User: The target is the DprA winged helix domain-containing protein from Acidithiobacillus.

Target sequence: MNKLAAQDRDRILQCLHTMPMTVAQISQQLHLSTARVSGIVQILKSEGLIHAPRCTTGPRGKPVNLWEIHPSLKSPE

Starting binder: SEEIEKELEEIIEEEISKLPDEDDKSFAQAWGIYFVEEVLKSLGKGERDGGYKVLNKLRNLLKNTDDEELKNDIKTSIKVFSEAVKKVEERLLQ

Expert: Every structure and binding outcome here is a prediction, with no experimental measurement behind it.

User: Sort the binder mutant with glutamine in place of Glu9, leucine in place of Asp23 and glutamine in place of Ala30: stronger, weaker or no change?

Expert: Predicted to be much weaker, with no reliable bound arrangement. In the starting binder, Glu9 on helix 1 grazes target Asn2, while Asp23 and Ala30 on helix 2 rest against target Ala35 and Gly39, respectively. Glutamine may crowd that glycine, though any of the mutations could be responsible. The starting design remains the template.

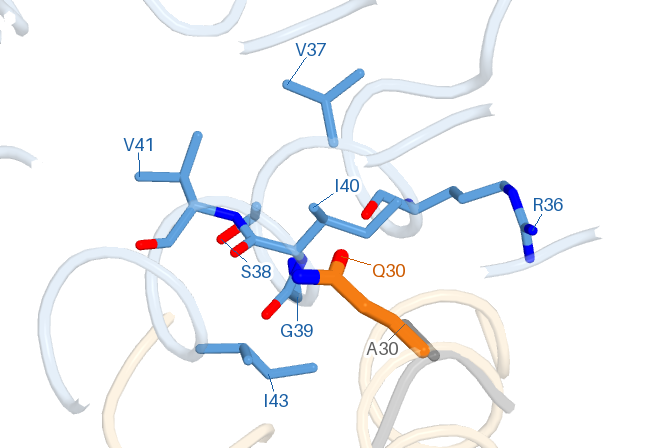
Glutamine in place of Ala30, overlaid on the template's pose near target Gly39, with the old side chain gray, the new one orange and target residues blue. The close-ups each come from a single predicted structure, whose polar contacts are dashed; the text follows the consensus of the predictions, so the two can differ.

User: Briefly: valine in place of Leu70 and binding?

Expert: It greatly improves predicted binding. Both side chains on helix 4 meet target Gln42, so the contacts alone don't explain the gain; the shorter valine may simply fit more comfortably. This mutant becomes the template.

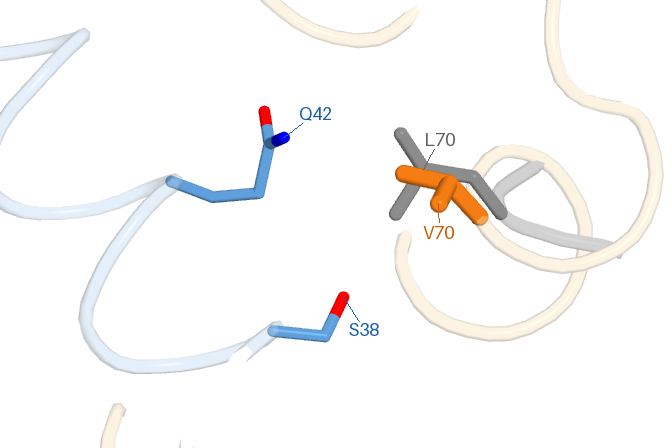
Valine in place of Leu70, beside target Ser38 and Gln42.

User: Would isoleucine in place of Asn64 and methionine in place of Val70 make the binder better?

Expert: Probably not; it looks far worse in the prediction, which cannot place it confidently. The template has a backbone hydrogen bond between Asn64 on helix 3 and target Lys45, and Val70 touches target Gln42. Methionine may undo the benefit of a short side chain, or isoleucine may disturb the backbone.

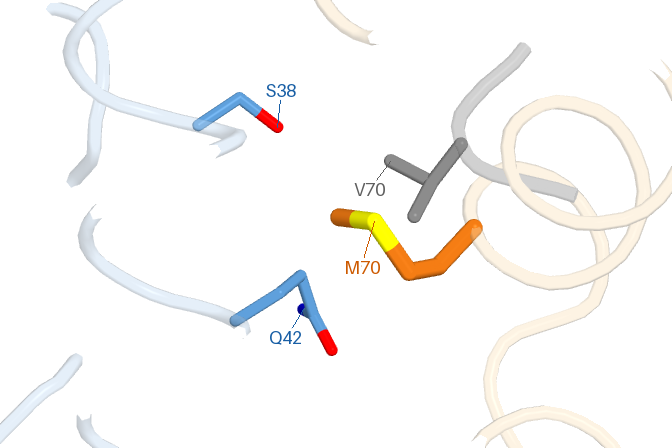
Methionine in place of Val70, beside target Ser38 and Gln42.

User: Summarise the binding consequence of alanine in place of Glu9 and tyrosine in place of Leu61.

Expert: Sharply reduced predicted binding, without a dependable pose. Binder Glu9 has no lasting contact in this template, whereas Leu61 on helix 3 nestles against target Gln42, Lys45 and Ser46. A tyrosine ring may be too bulky there.

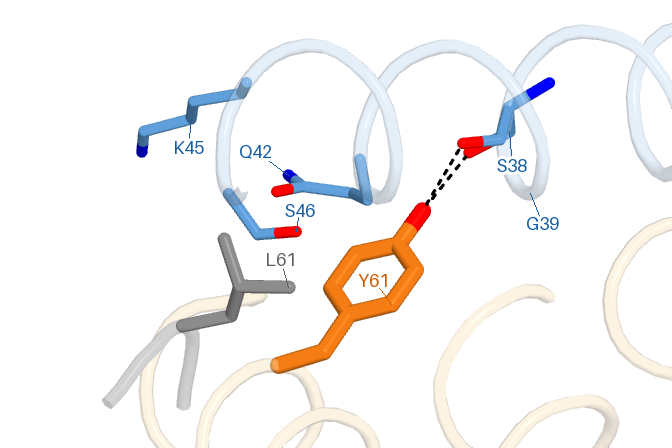
Tyrosine in place of Leu61, near target Gln42, Lys45 and Ser46.

User: Characterise the binding outcome of leucine in place of Phe27 and isoleucine in place of Leu61.

Expert: Severely impaired, as modelled, and the binder's placement is uncertain. Phe27 on binder helix 2 covers target Ser38, Gly39 and Gln42, and Leu61 shares that glutamine. Both replacements stay hydrophobic, suggesting that shape matters at one or both positions.

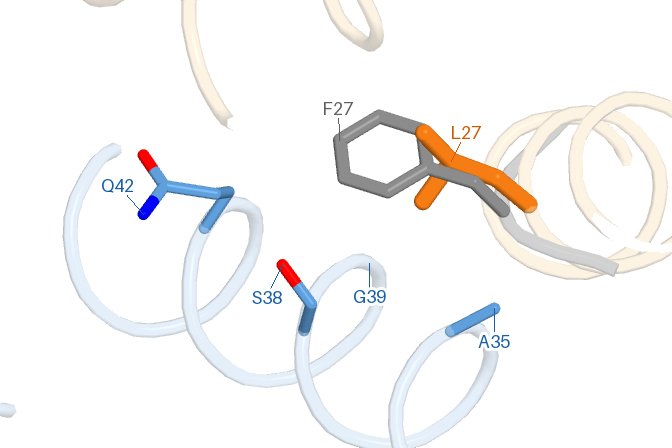
Leucine in place of Phe27, overlaid on the template's pose near target Ser38, Gly39 and Gln42.

User: Stronger, weaker or no change: asparagine in place of Ile33, glutamine in place of Tyr34 and methionine in place of Leu61?

Expert: Far weaker by prediction, with no trustworthy complex. On the template's helix 2, Ile33 meets target Asn2 and Ala5, while Tyr34 lies against target Ile43 and hydrogen-bonds to Glu47. The polar replacements probably sacrifice packing, and methionine may fit target Gln42, Lys45 and Ser46 less well than leucine.

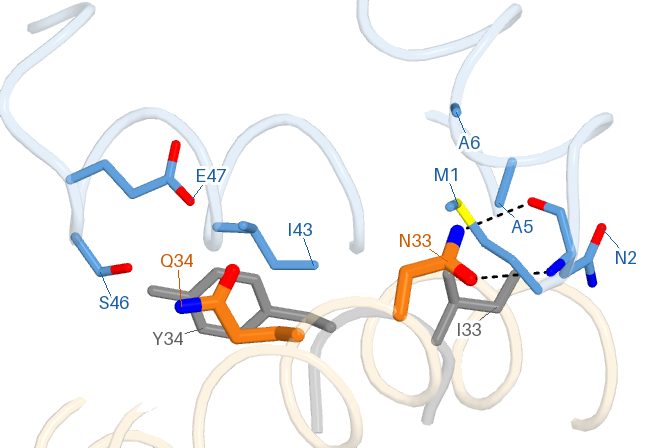
Glutamine in place of Tyr34 and asparagine in place of Ile33, near target Asn2, Ala5, Ile43 and Glu47.

User: In brief, what does arginine in place of Lys57 do to binding?

Expert: It badly impairs predicted binding. Either residue on helix 3 touches target Ser46, but binder Tyr34 loses its hydrogen bond and packing with target Glu47. Binder Glu38 also ends up farther from that like charge, apparently too little compensation. Arginine's broader tip may shift this edge of the interface.

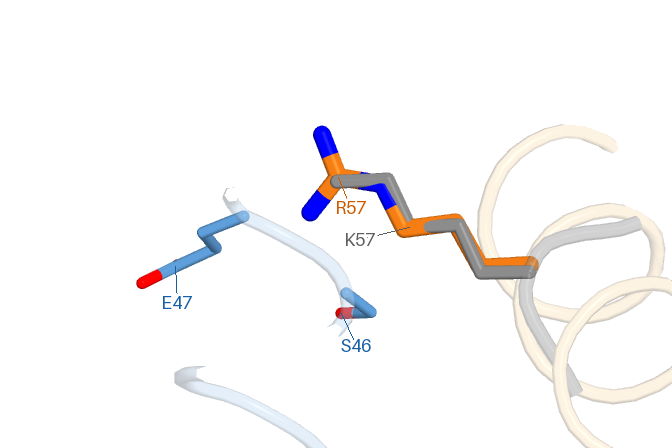
Arginine in place of Lys57, beside target Ser46 and Glu47.

User: Would alanine in place of Glu5 and aspartate in place of Ser26 improve the binder?

Expert: Probably, yes; predicted binding is better. Ser26 on helix 2 touches only target Ala35. Aspartate keeps that contact, hydrogen-bonds to target Ser33 and leans on Arg36, whose positive charge should suit it. On helix 1, position 5 gives up a faint contact with target Met1, while Glu13 settles against that methionine. Both mutations enter the template.

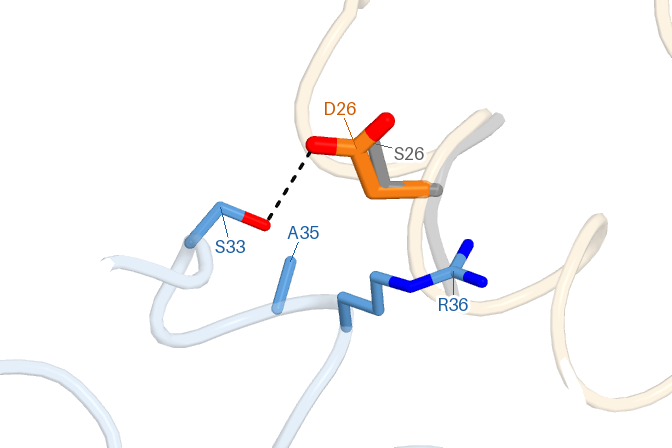
Aspartate in place of Ser26, near target Ser33, Ala35 and Arg36.

User: Summarise the effect of glutamate in place of the binder's Ala5, valine in place of Ile33 and threonine in place of Leu61.

Expert: Essentially unaltered predicted binding. The restored Glu5 only brushes target Asn2, and Val33 keeps isoleucine's contacts with target Met1, Asn2 and Ala5. Thr61 retains target Gln42 but loses Lys45 and Ser46, and binder Lys57 also leaves that serine. Smaller side chains at 33 and 61 seem tolerable in this combination, but the template stays as it is.

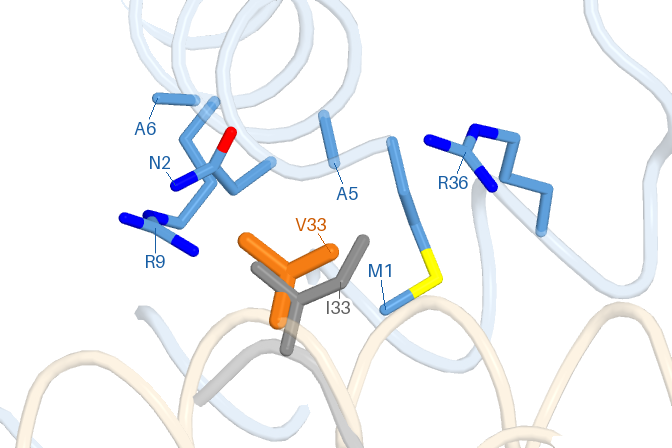
Valine in place of Ile33, near target Met1, Asn2 and Ala5.

User: Characterise binding with phenylalanine in place of Trp31, valine in place of Ile33 and histidine in place of Asp73.

Expert: Impaired, by prediction. Phe31 on helix 2 still covers target Gly39, Gln42 and Ile43, but lacks the ring NH that tryptophan offers the Gly39 backbone. Val33 keeps only target Ala5, and His73 on helix 4 skims target Ala35, where aspartate has no stable contact. Binder Tyr34 also loses target Glu47. These losses apparently outweigh new contacts from binder Ala30 to target Ile40 and binder Asn64 to target Lys45.

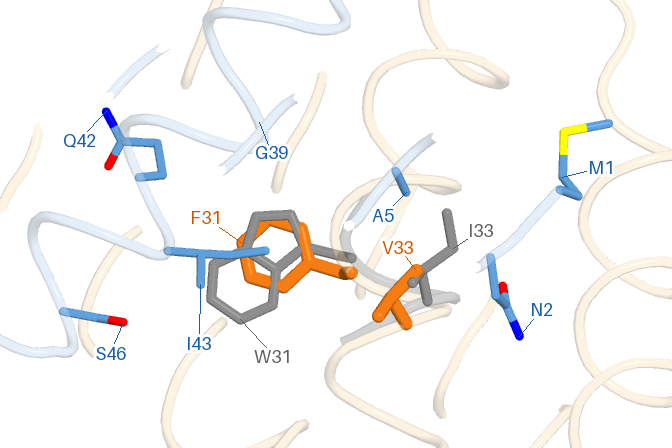
Phenylalanine in place of Trp31 and valine in place of Ile33, near target Ala5, Gly39, Gln42 and Ile43.

User: Sort glycine in place of Glu9, valine in place of Ala30 and lysine in place of Leu61: stronger, weaker or no change?

Expert: Much weaker, as computed. Val30 reaches beyond target Gly39 to Arg36 and Ile40, and Lys61 trades some of leucine's packing for hydrogen bonds to target Gln42 and Ser46. However, binder positions 9 and 13 release target Met1, and Tyr34 no longer rests on target Glu47. Glycine may loosen helix 1, and valine may wedge the surfaces apart.

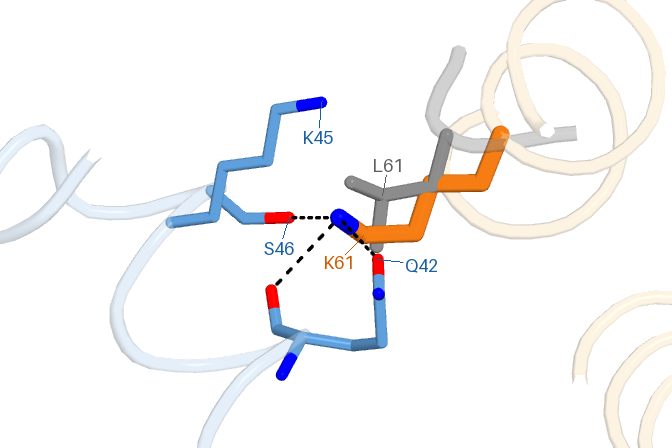
Lysine in place of Leu61, near target Gln42, Lys45 and Ser46.

User: Briefly: aspartate in place of Gln29, valine in place of Ile33, arginine in place of Lys71, and binding?

Expert: They improve predicted binding. Where Gln29 has no steady partner, Asp29 on helix 2 touches target Met1, hydrogen-bonds to the Asn2 backbone and forms a salt bridge with Arg36. Binder Glu9 gains a salt bridge to target Lys3, and Glu13 a hydrogen bond to target Met1's backbone. Val33 loses target Asn2, Ala30 eases off target Gly39, and position 71 on helix 4 stays out of contact. The new polar network plausibly explains the gain, and all three mutations join the template.

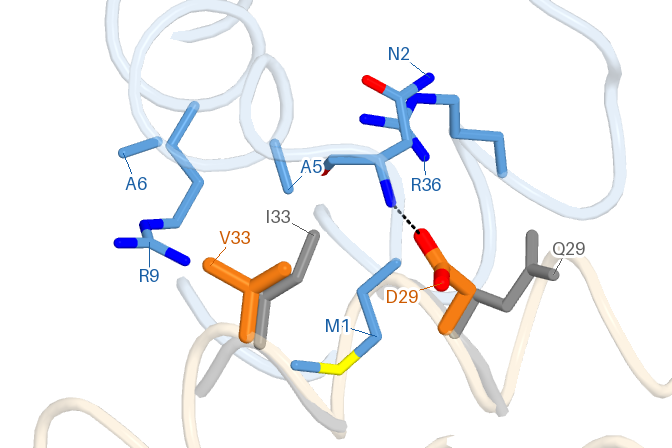
Valine in place of Ile33 and aspartate in place of Gln29, near target Met1, Asn2, Ala5 and Arg36.

User: Would phenylalanine in place of Ala30, tyrosine in place of Gly32 and serine in place of Glu37 make the binder better?

Expert: Probably not; the prediction is far worse and yields no convincing pose. On the template's helix 2, Ala30 lightly touches target residues including Arg36, Ile40 and Ile43, and Gly32 grazes target Met1. Large rings may not fit, and serine cannot reproduce Glu37's salt bridge to target Arg9.

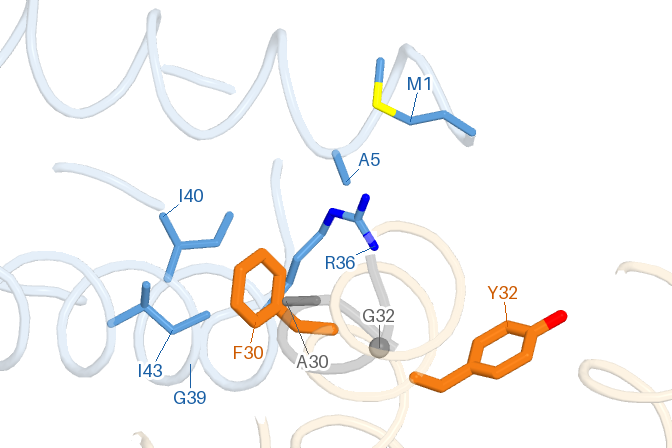
Phenylalanine in place of Ala30 and tyrosine in place of Gly32, near target Met1, Arg36, Ile40 and Ile43.

User: Summarise what phenylalanine in place of Ile12, asparagine in place of Asp29 and leucine in place of Glu37 mean for binding.

Expert: Greatly reduced binding is expected. Position 12 on helix 1 loses target Met1, position 29 loses target Met1, Asn2 and Arg36, and position 37 loses target Arg9. Binder Glu9's salt bridge and Tyr34's hydrogen bond also go, although Ala30 regains target Gly39. Neutralising acids that face arginines is a likely contributor.

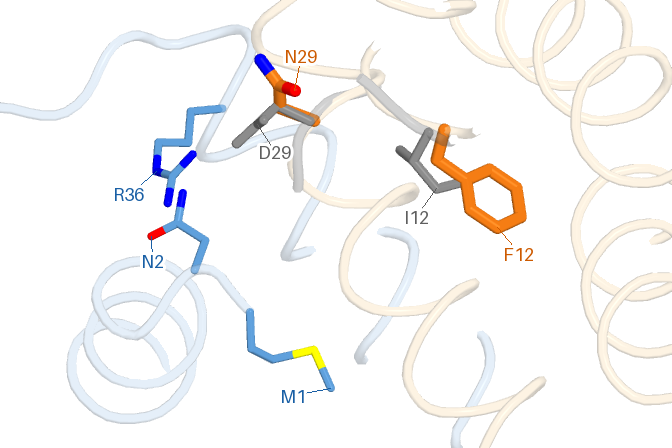
Asparagine in place of Asp29 and phenylalanine in place of Ile12, near target Met1, Asn2 and Arg36.

User: Characterise the outcome of tyrosine in place of Trp31 and leucine in place of Tyr34.

Expert: Heavily impaired predicted binding, with no well-defined complex. In the template, Trp31 spans target Gly39, Gln42 and Ile43 and hydrogen-bonds to the glycine's backbone, while Tyr34 covers target Ile43 and bonds to Glu47. Tyrosine at 31 probably cannot put its donor where tryptophan does, and leucine at 34 offers neither ring nor hydroxyl.

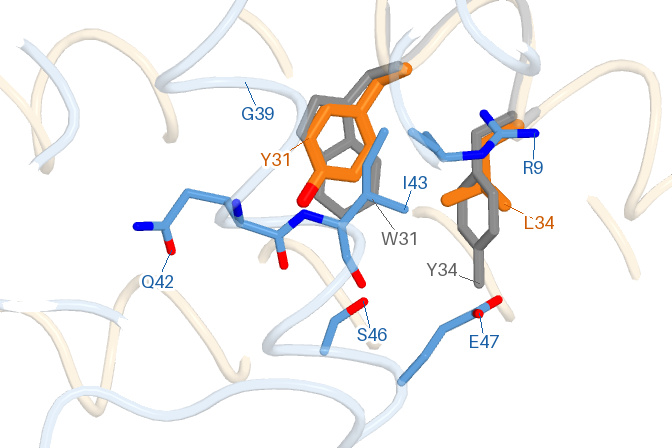
Tyrosine in place of Trp31 and leucine in place of Tyr34, overlaid on the template's pose near target Gly39, Gln42, Ile43 and Glu47.

User: Stronger, weaker or no change: glutamine in place of Asp29 and isoleucine in place of Glu38?

Expert: Predicted to be weaker. Ile38 on helix 2 removes a like-charge pairing with target Glu47 but finds no partner. Gln29 exchanges aspartate's network for a glancing touch on target Met1, while helix 1 loses its salt bridge to target Lys3 and hydrogen bond to Met1. Any relief from repulsion seems too small to compensate.

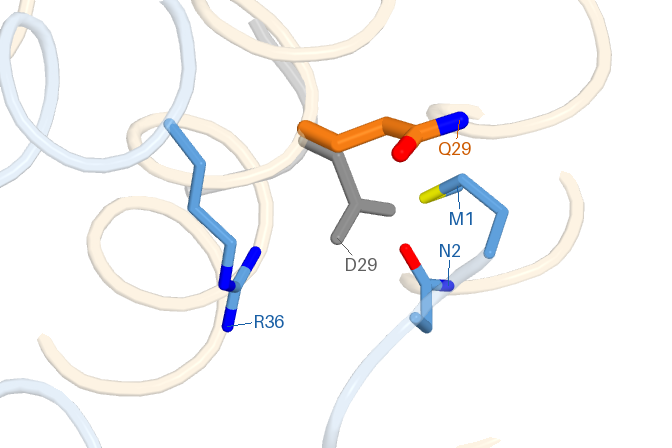
Glutamine in place of Asp29, near target Met1, Asn2 and Arg36.

User: Briefly: phenylalanine in place of Glu9, glutamate in place of Asp23, leucine in place of Asp29, and binding?

Expert: They impair modelled binding. Phe9 keeps target Met1 but cannot form the salt bridge to Lys3, and Glu23 only skims target Ala35, where aspartate sits closely. Leu29 holds none of aspartate's partners, and binder Ile12 and Glu13 let go of target Met1, though Ala30 returns to target Gly39. Hydrophobic side chains appear to be poor substitutes for acids beside this positive patch.

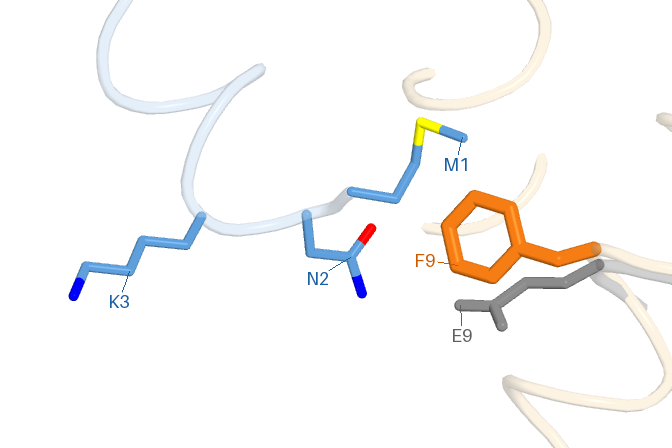
Phenylalanine in place of Glu9, near target Met1, Asn2 and Lys3.

User: Which design comes out best, and what does this target want from a binder?

Expert: The best carries alanine in place of Glu5, aspartate in place of both Ser26 and Gln29, valine in place of both Ile33 and Leu70, and arginine in place of Lys71. It is predicted to bind far better than the starting design, with a confidently modelled interface.

Final binder: SEEIAKELEEIIEEEISKLPDEDDKDFADAWGVYFVEEVLKSLGKGERDGGYKVLNKLRNLLKNTDDEEVRNDIKTSIKVFSEAVKKVEERLLQ

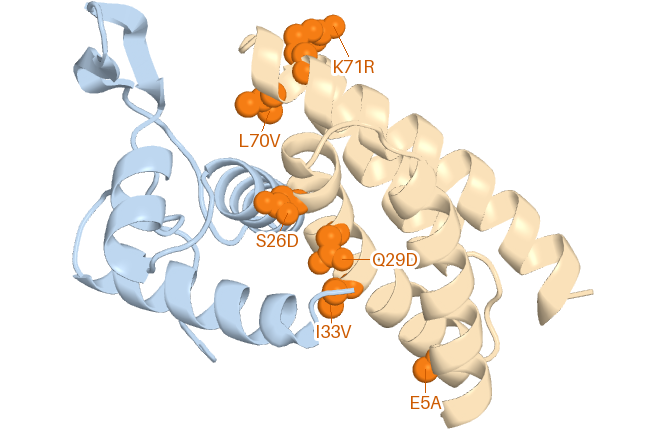
The whole final complex, with the target pale blue, the binder pale orange and the side chains that differ from the start as orange spheres.

The predictions favor an aromatic core on binder helix 2: Phe27 and Trp31 over target Gly39 and Gln42, and Tyr34 against target Ile43 and Glu47, with the tryptophan and tyrosine hydrogen bonds intact. Position 30 seems best kept small, and position 33 accepts valine or isoleucine. Alongside, valine beats leucine at 70 and lysine beats arginine at 57, the only preferences isolated by single mutations. Leucine suits position 61, with threonine tolerated in one combination.

Around that core, the predictions favor acids: binder Asp26 and Asp29 by target Arg36, Glu37 facing target Arg9, and Glu9 facing target Lys3, while binder Ile12 and Glu13 hold target Met1. They argue against neutralising those acids, putting bulky rings at 30, 32 or 61, lengthening the side chain at 70, or replacing the core aromatics, even with similar residues.